Tuning a nanobody against a bacterial plasmid stabilization protein

The target is a bacterial plasmid stabilization protein, possibly a single domain of it. The site combines its N-terminal tail, the strand that follows, and neighboring helices bearing both hydrophobic and charged side chains.

Target sequence: MLYKIVLTRVAEKEYGYLFKHNRPIFERVKKALHSIALDPYQGKPLKLKLKGKWSYRVGMYRIIYSIDNNILTVFILDIGHRREVYR

Starting nanobody: QVQLQESGGGLVQAGGSLRLSCTYSGQTSDLAIFGWFRQAPGKERETVATIDLDDGKIQYADAVKGRFTISRDNAKDTVYLEMNSLKPEDTAVYYCASLSDFGPPRFDANWGQGTQVTVSS

Here is the predicted structure of the unmutated complex.
Amino acid sequence: MLYKIVLTRVAEKEYGYLFKHNRPIFERVKKALHSIALDPYQGKPLKLKLKGKWSYRVGMYRIIYSIDNNILTVFILDIGHRREVYR
Amino acid sequence: QVQLQESGGGLVQAGGSLRLSCTYSGQTSDLAIFGWFRQAPGKERETVATIDLDDGKIQYADAVKGRFTISRDNAKDTVYLEMNSLKPEDTAVYYCASLSDFGPPRFDANWGQGTQVTVSS
């Protein structure tokens, strides 16, 4: 199934920061967003206070997202270093 | 917005061949991915083949490897799925879909209406 991708303001800011300051990671995150659009269920489902959210690994970075199957949309909630996105 | 129209479906005997076409139009400058998907009666829609337009990488479902080929003709704004050695289990509605990467805040997914492929024994 192919999903639309929508970045929240938090995720958009982090994506833009990577574009400006870390192009190798930016390109890997962009490719990961395309992969998530093709199959968002390949990520790791999160539990407890993050239940209903998903995580996709890009090296030391994580993409945190939610899936809305009613509108075939993935909402990208955060992009950042693994120590920072679970806080 | 991108518009997609599939064609080339039909009835074919097992072992036969078909070529599906997907003509795309509209806002096409930011296309990032094309894909063919299929849905058989009583089953979930599944990926058949994808092409990443940034690096040209092509991926196939295991069930179609060696039998199906995805390709693109930029001059005709068309993506193809060549299907050879068709089997009854390939019977499904086939969909073309694309992802447009406009950059934040959104990446748009667009779907065709589907074309029926029926493979008889």
């Amino acid at each position: 199934m192919l999903y639309k991708i929508v970045l929240t303001r938090v995720a958009e800011k982090e994506y833009g920061y990577l574009f400006k300051h870390n192009r190798p990671i930016f390109e890997r995150v962009k490719k990961a967003l395309h992969s998530i659009a093709l199959d968002p269920y390949q990520g790791k489902p999160l539990k407890l206070k993050l239940k209903g959210k998903w995580s996709y690994r890009v090296g030391m970075y994580r993409i945190i997202y939610s899936i809305d199957n009613n509108i075939l949309t993935v909402f990208i909630l955060d992009i950042g270093h693994r120590r920072e996105v679970y806080r | 917005q991108v518009q997609l129209q599939e064609s080339g479906g039909g009835l074919v005997q097992a072992g036969g061949s078909l070529r599906l076409s997907c003509t795309y139009s509209g806002q096409t400058s930011d296309l990032a991915i094309f894909g063919w998907f299929r849905q058989a009666p009583g089953k979930e829609r599944e990926t058949v083949a994808t092409i990443d337009l940034d690096d040209g990488k092509i991926q196939y479902a295991d069930a179609v490897k060696g039998r199906f080929t995805i390709s693109r003709d930029n001059a005709k704004d068309t993506v193809y799925l060549e299907m050879n050695s068709l089997k009854p289990e390939d019977t499904a509605v086939y969909y073309c879909a694309s992802l447009s990467d406009f950059g934040p805040p959104r990446f748009d997914a667009n779907w065709g209406q589907g074309t029926q492929v029926t493979v008889s024994s």

Nothing here has been tested at the bench: the structures and all effects on binding are a model's predictions. Residues are numbered sequentially along each chain, without an antibody numbering scheme.

At the start, the nanobody's CDR3 runs along the target strand, with P105 and F107 making backbone hydrogen bonds to target L7 and I5. CDR2 aspartates pair with target K30 and K31, while framework residues cover target M1 and L2. Each candidate is made from the incumbent, the best design so far, and compared with it. Substitutions always refer to the nanobody.

1. The CDR3 substitutions P105->L, F107->Y and A109->S together underperform badly in silico, yielding no reliable complex. They alter both residues that pair with the target strand, and add a hydroxyl where F107 meets hydrophobic target I5, L7 and L33. That may be costly, but the individual effects cannot be separated.

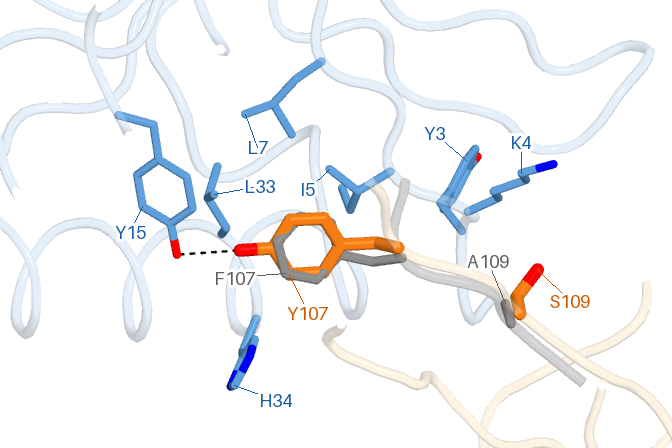
F107->Y and A109->S near target K4, I5, L7 and L33, with old side chains in gray, new ones in orange and target residues in blue. In every panel, a dashed line is a polar contact in that particular model; the text goes by what most predictions agree on, which may be fewer bonds.

2. Combining I33->Y, D54->L and P104->R is expected to hurt severely, and the model cannot settle on a binding mode. In the incumbent, I33 of CDR1 lies against target H34 and L38, D54 of CDR2 pairs with target K30, and P104 of CDR3 rests on target E12 and Y15. Added bulk or the lost charge could be responsible.

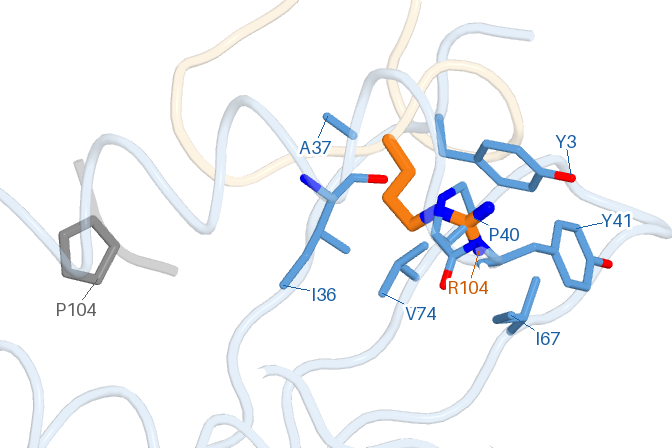
P104->R, with the candidate overlaid on the earlier pose, shown with target Y3, I36, A37 and P40.

3. On its own, A32->T in CDR1 underperforms by a wide margin in silico. The alanine only grazes target H34, yet with threonine there is no dependable placement of the nanobody. So faint a contact does not explain the result.

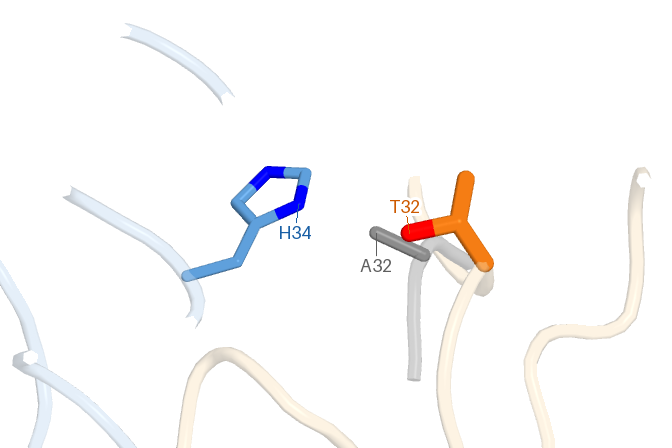
A32->T, overlaid on the earlier pose, beside target H34.

4. With D52->H, F102->Y and R106->T, the candidate strongly outperforms in silico and becomes the incumbent. In CDR2, position 52 gives up a salt bridge to target K31 and now just brushes target L38. In CDR3, neither residue at 102 holds a steady contact, while T106 settles against target K4, which the arginine hardly reached. Removing a positive charge beside that lysine may help, and threonine suits an extended backbone, but no one substitution can claim the gain.

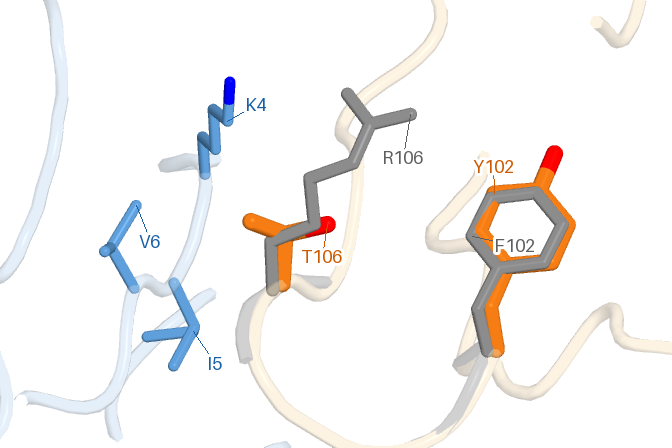
R106->T and F102->Y, shown with target K4, I5 and V6.

5. A32->K, P104->S and D108->T are expected to hurt considerably. K32 still touches target H34, and S104 keeps the proline's contacts with target E12 and Y15 while adding a hydrogen bond to E12. T108 loses the aspartate's slight contact with target K4. The extra bond does not rescue the set, perhaps because the nanobody becomes more positive against a lysine-rich surface.

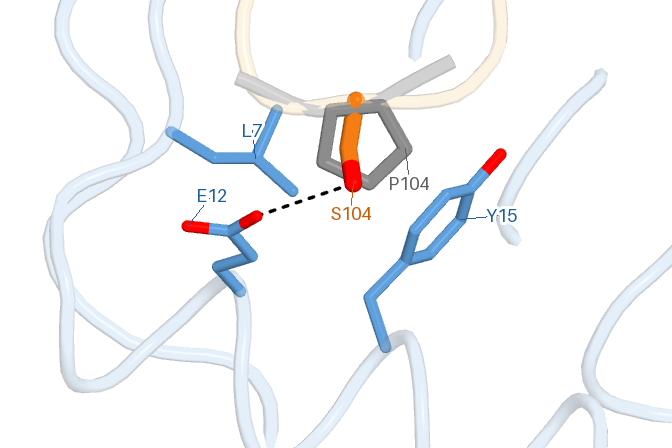
P104->S beside target L7, E12 and Y15.

6. A large drop in silico follows L99->V, D101->I and D108->N, all in CDR3, and no credible complex emerges. L99 had reached target L2, H34 and A37, and D101 had hydrogen-bonded to H34. Valine has less reach and isoleucine's side chain cannot make that bond, so either loss might matter, as might removing the charge at 108.

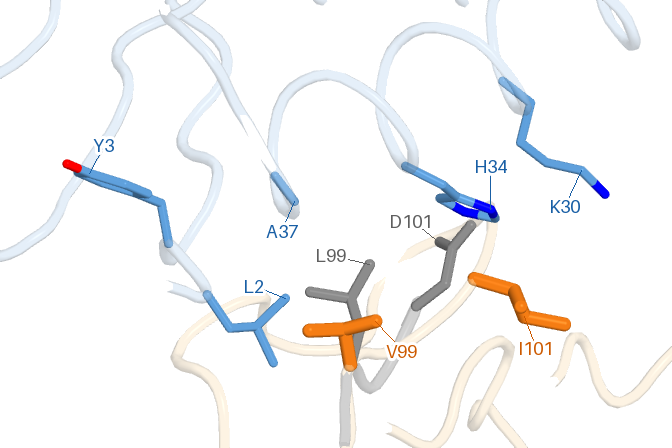
L99->V and D101->I, overlaid on the earlier pose, with target L2, K30, H34 and A37.

7. D101->L alone also underperforms heavily in silico, leaving the binding mode unresolved. Leucine cannot replace the aspartate's hydrogen bond to target H34, which suggests that this incumbent depends on a polar partner for the histidine.

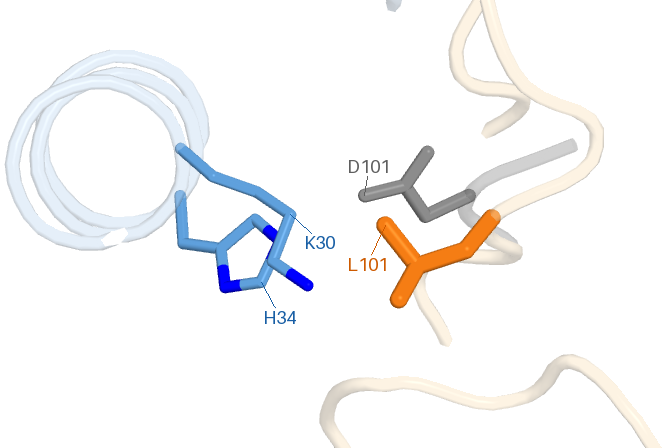
D101->L near target K30 and H34.

8. P104->R by itself is expected to make little difference, and the incumbent stays. Arginine lies against target E12 and Y15 as proline did, and the nanobody's F107 picks up target L7. The position seems tolerant, which shifts suspicion in candidate 2 toward the other substitutions, although the background has since changed.

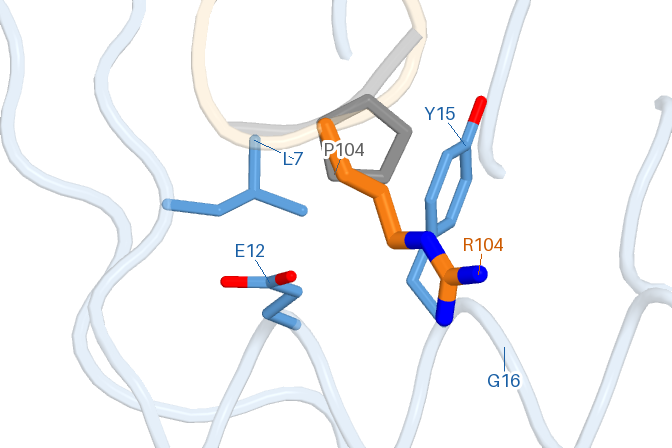
P104->R with target L7, E12, Y15 and G16.

9. Enlarging the aromatic ring with F107->W is expected to hurt a great deal. Tryptophan retains the backbone bond to target I5 and the packing on target I5, L33 and H34, and it also reaches target Y15. The contacts show no obvious defect, but the larger ring may fit poorly between strand and helices.

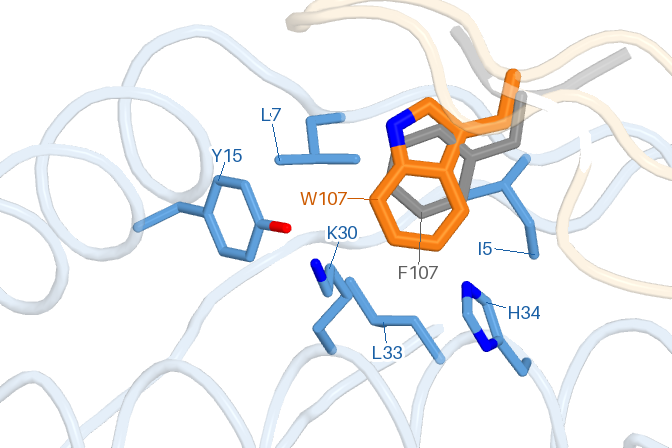
F107->W among target I5, L7, Y15, L33 and H34.

10. A109->V performs about level with the incumbent in silico and is not kept. Alanine touches only target L2, whereas valine extends to target Y3 and K4. The nanobody's D108 also gains a salt bridge to K4, and framework F37 and T47 gain contacts with the target's tail. More contact does not by itself bring a predicted benefit.

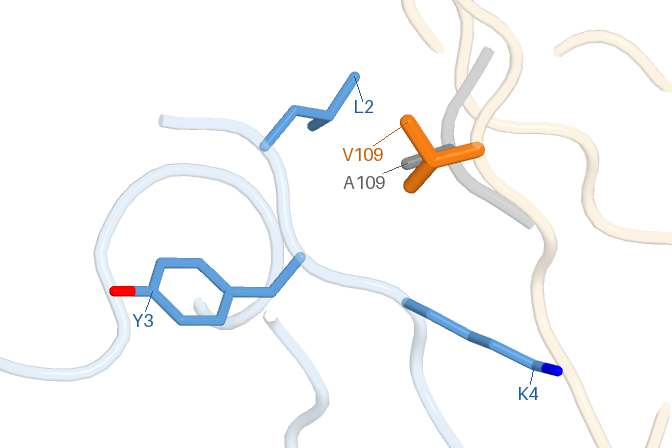
A109->V against target L2, Y3 and K4.

11. The trio D54->Y, P104->N and T106->V underperforms in silico. Y54 lies on target H34, where the aspartate had only skimmed target K31. N104 keeps the contacts with target E12 and Y15, and V106 stays on target K4. With these preserved, the cause is unclear, though lost negative charge or a looser CDR3 could contribute.

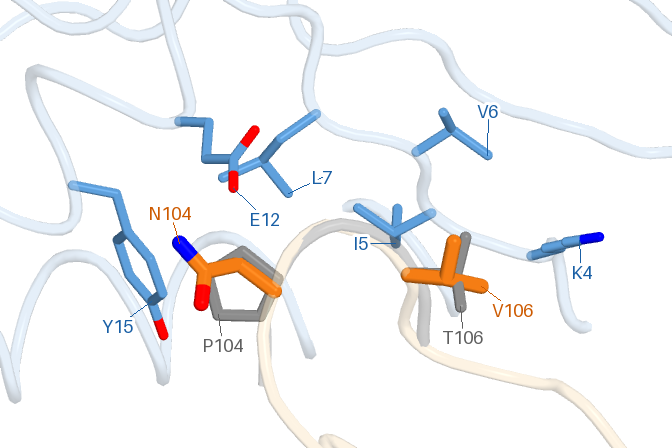
P104->N and T106->V along target K4, V6, E12 and Y15.

12. A109->P outperforms in silico and is carried forward. Proline spreads from target L2 onto Y3 and K4, and the nanobody's D108 forms a salt bridge with K4. Valine made those same contacts without a gain, so the advantage plausibly comes from proline's ring holding the end of CDR3 in a suitable shape.

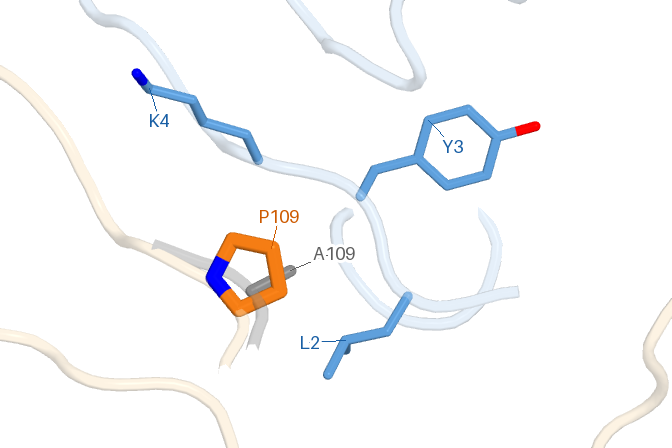
A109->P against target L2, Y3 and K4.

13. Tried on the new incumbent, D101->L is expected to hurt substantially. This time there is a modelled complex, with leucine against target K30, L33 and H34, but the hydrogen bond to H34 is gone. Elsewhere in CDR3, L99 loses target A37 and F107 gains target L7 and Y15. The new hydrophobic contacts apparently fail to compensate for the missing polar one.

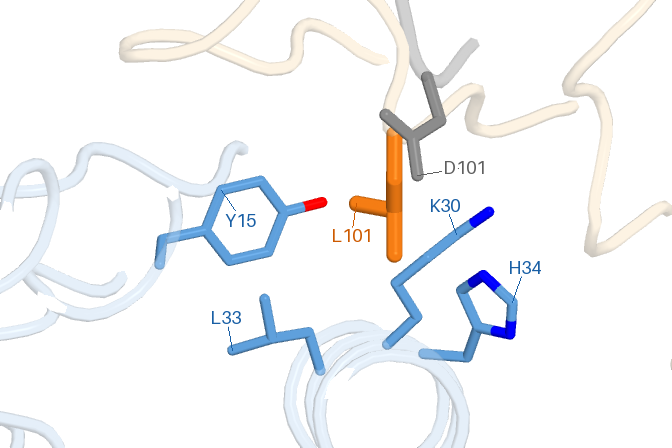
D101->L among target Y15, K30, L33 and H34.

14. L31->I, A32->T and D101->L together outperform in silico, and all three enter the incumbent. L101 again lies against target K30, L33 and H34, and its backbone now hydrogen-bonds to target Y15. The nanobody's T32 and H52 both form hydrogen bonds to H34, while position 31 has no stable contact before or after. Only the CDR1 pair separates this candidate from the previous one. A likely reading is that T32 and H52 take over the aspartate's polar role, freeing 101 to be hydrophobic, though I31 may contribute indirectly. Both A32->T and D101->L fared badly alone on earlier backgrounds, so context matters.

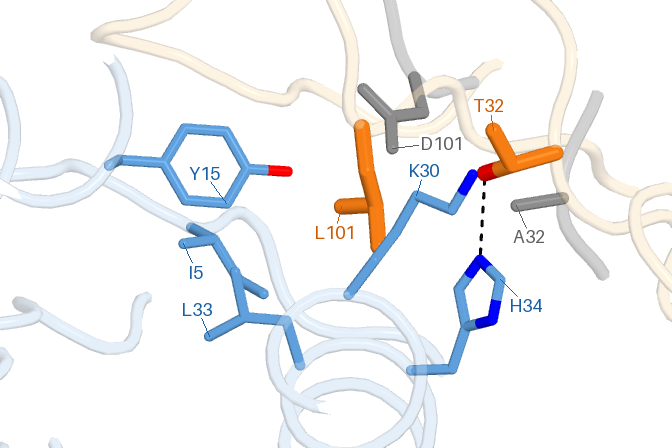
D101->L and A32->T with target Y15, K30, L33 and H34.

15. D55->S, P105->L and F107->V are expected to hurt sharply, with no trustworthy complex predicted. Serine cannot keep the CDR2 salt bridge to target K31. Leucine replaces a proline fitted against target L7 and E12, and valine is probably too short to span target I5, L7 and Y15 as phenylalanine does. Any of these could be at fault.

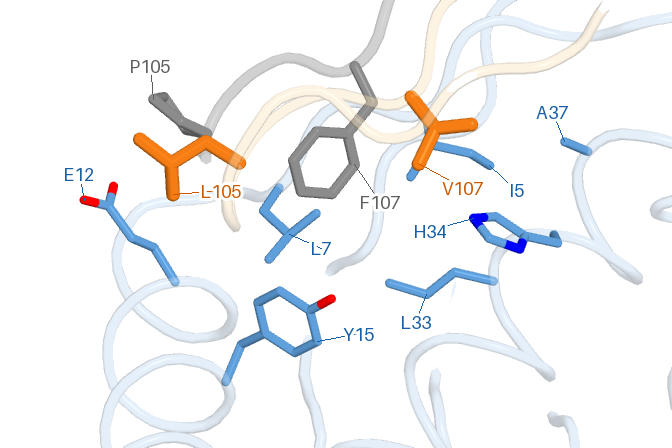
F107->V and P105->L with target I5, L7, E12 and Y15.

16. The candidate carrying I33->Y, D54->S and F107->Y underperforms greatly in silico and finds no convincing pose. Tyrosine adds bulk at 33, beside target H34, and a hydroxyl at 107, among hydrophobic target residues. Serine removes D54's unfavorable proximity to target E27, but also its salt bridge to target K30. Each tyrosine has appeared in an earlier poor candidate, though never alone.

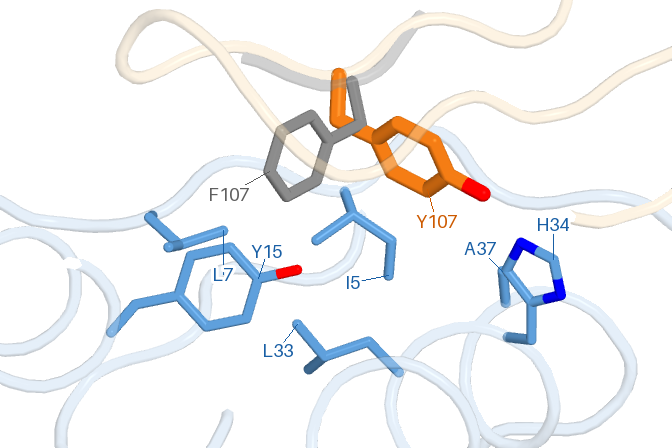
F107->Y among target I5, L7, Y15 and L33.

17. The single substitution F107->K is expected to hurt drastically, and the model no longer places the nanobody with confidence. The phenyl ring had nestled against target I5, L7 and Y15. Lysine offers a flexible chain and a charge instead, probably a poor match for this largely nonpolar pocket.

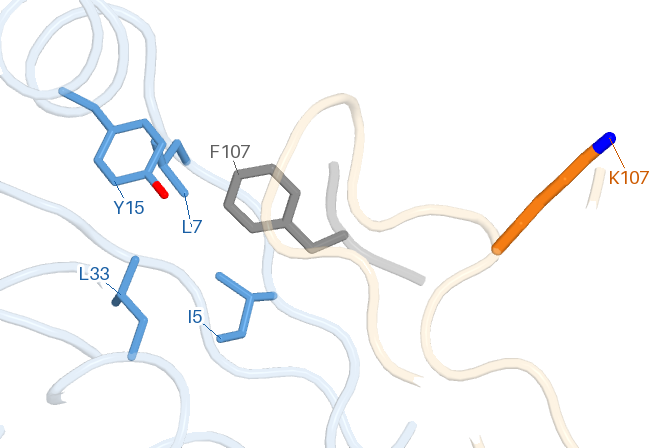
F107->K, overlaid on the earlier pose, with target I5, L7, Y15 and L33.

18. I33->V, D54->T and S98->N underperform markedly in silico. V33 still touches target H34, and N98 in CDR3 has only the glancing contact with target L2 that serine had. T54 loses both the salt bridge to target K30 and the like-charge approach to target E27. The nanobody's H52 also leaves H34, although L99 gains a backbone bond to it. Weaker CDR2 anchoring is a plausible cause.

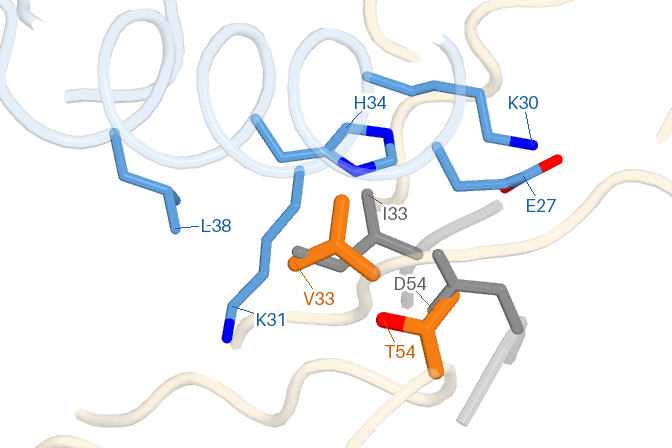
I33->V and D54->T with target E27, K30, K31 and H34.

19. Together, S98->N, Y102->K and F107->I are expected to hurt severely, and the prediction gives no reliable complex. Position 98 is marginal to the interface, but in this incumbent Y102 rests on target F19 and F26 and hydrogen-bonds to target K30. Lysine would remove that ring and put a positive charge near K30, while isoleucine removes the ring serving target I5, L7 and Y15. Either change could account for the drop.

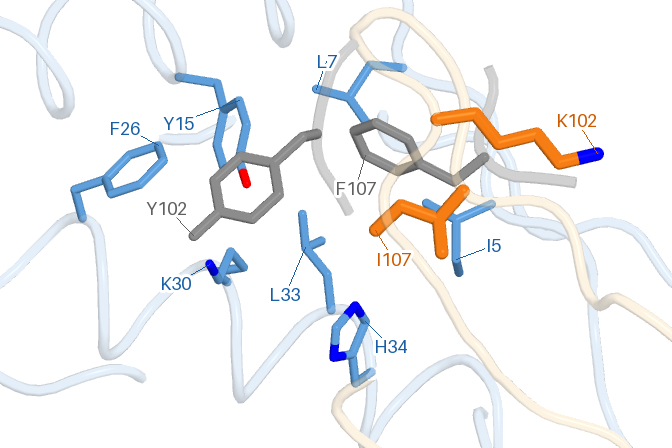
F107->I and Y102->K with target I5, L7, Y15, F26 and K30.

The best design overall is candidate 14, carrying L31->I, A32->T, D52->H, D101->L, F102->Y, R106->T and A109->P. It far outperforms the starting nanobody in silico, and its interface is predicted with confidence.

Final nanobody: QVQLQESGGGLVQAGGSLRLSCTYSGQTSDITIFGWFRQAPGKERETVATIHLDDGKIQYADAVKGRFTISRDNAKDTVYLEMNSLKPEDTAVYYCASLSLYGPPTFDPNWGQGTQVTVSS

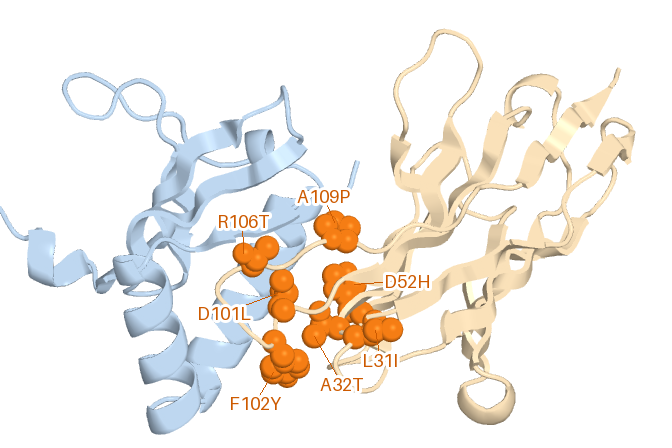
The whole final complex, with the target in pale blue, the nanobody in pale orange and side chains that differ from the start as orange spheres.

For this target, the predictions favor a CDR3 that pairs with the strand, through backbone bonds from P105 and F107 to target L7 and I5. Phenylalanine is the preferred side chain at 107: tryptophan and lysine each do badly alone, and tyrosine, valine and isoleucine appear only in poor combinations. Proline is favored at 109, against target L2, Y3 and K4, with L99 and framework F37 and W111 also covering the tail. Position 104 accepts arginine about as well as proline.

On the helices, the predictions favor a polar partner for target H34, supplied either by D101 or by T32 and H52. With the latter pair in place, leucine suits 101, next to Y102 on target F19 and F26. D54 and D55 complement target K30 and K31, and I33 sits against H34, though these positions were only changed in combinations. The things to avoid are resizing or charging the side chain at 107, leaving H34 without a hydrogen bond, and assuming that more contacts mean tighter predicted binding.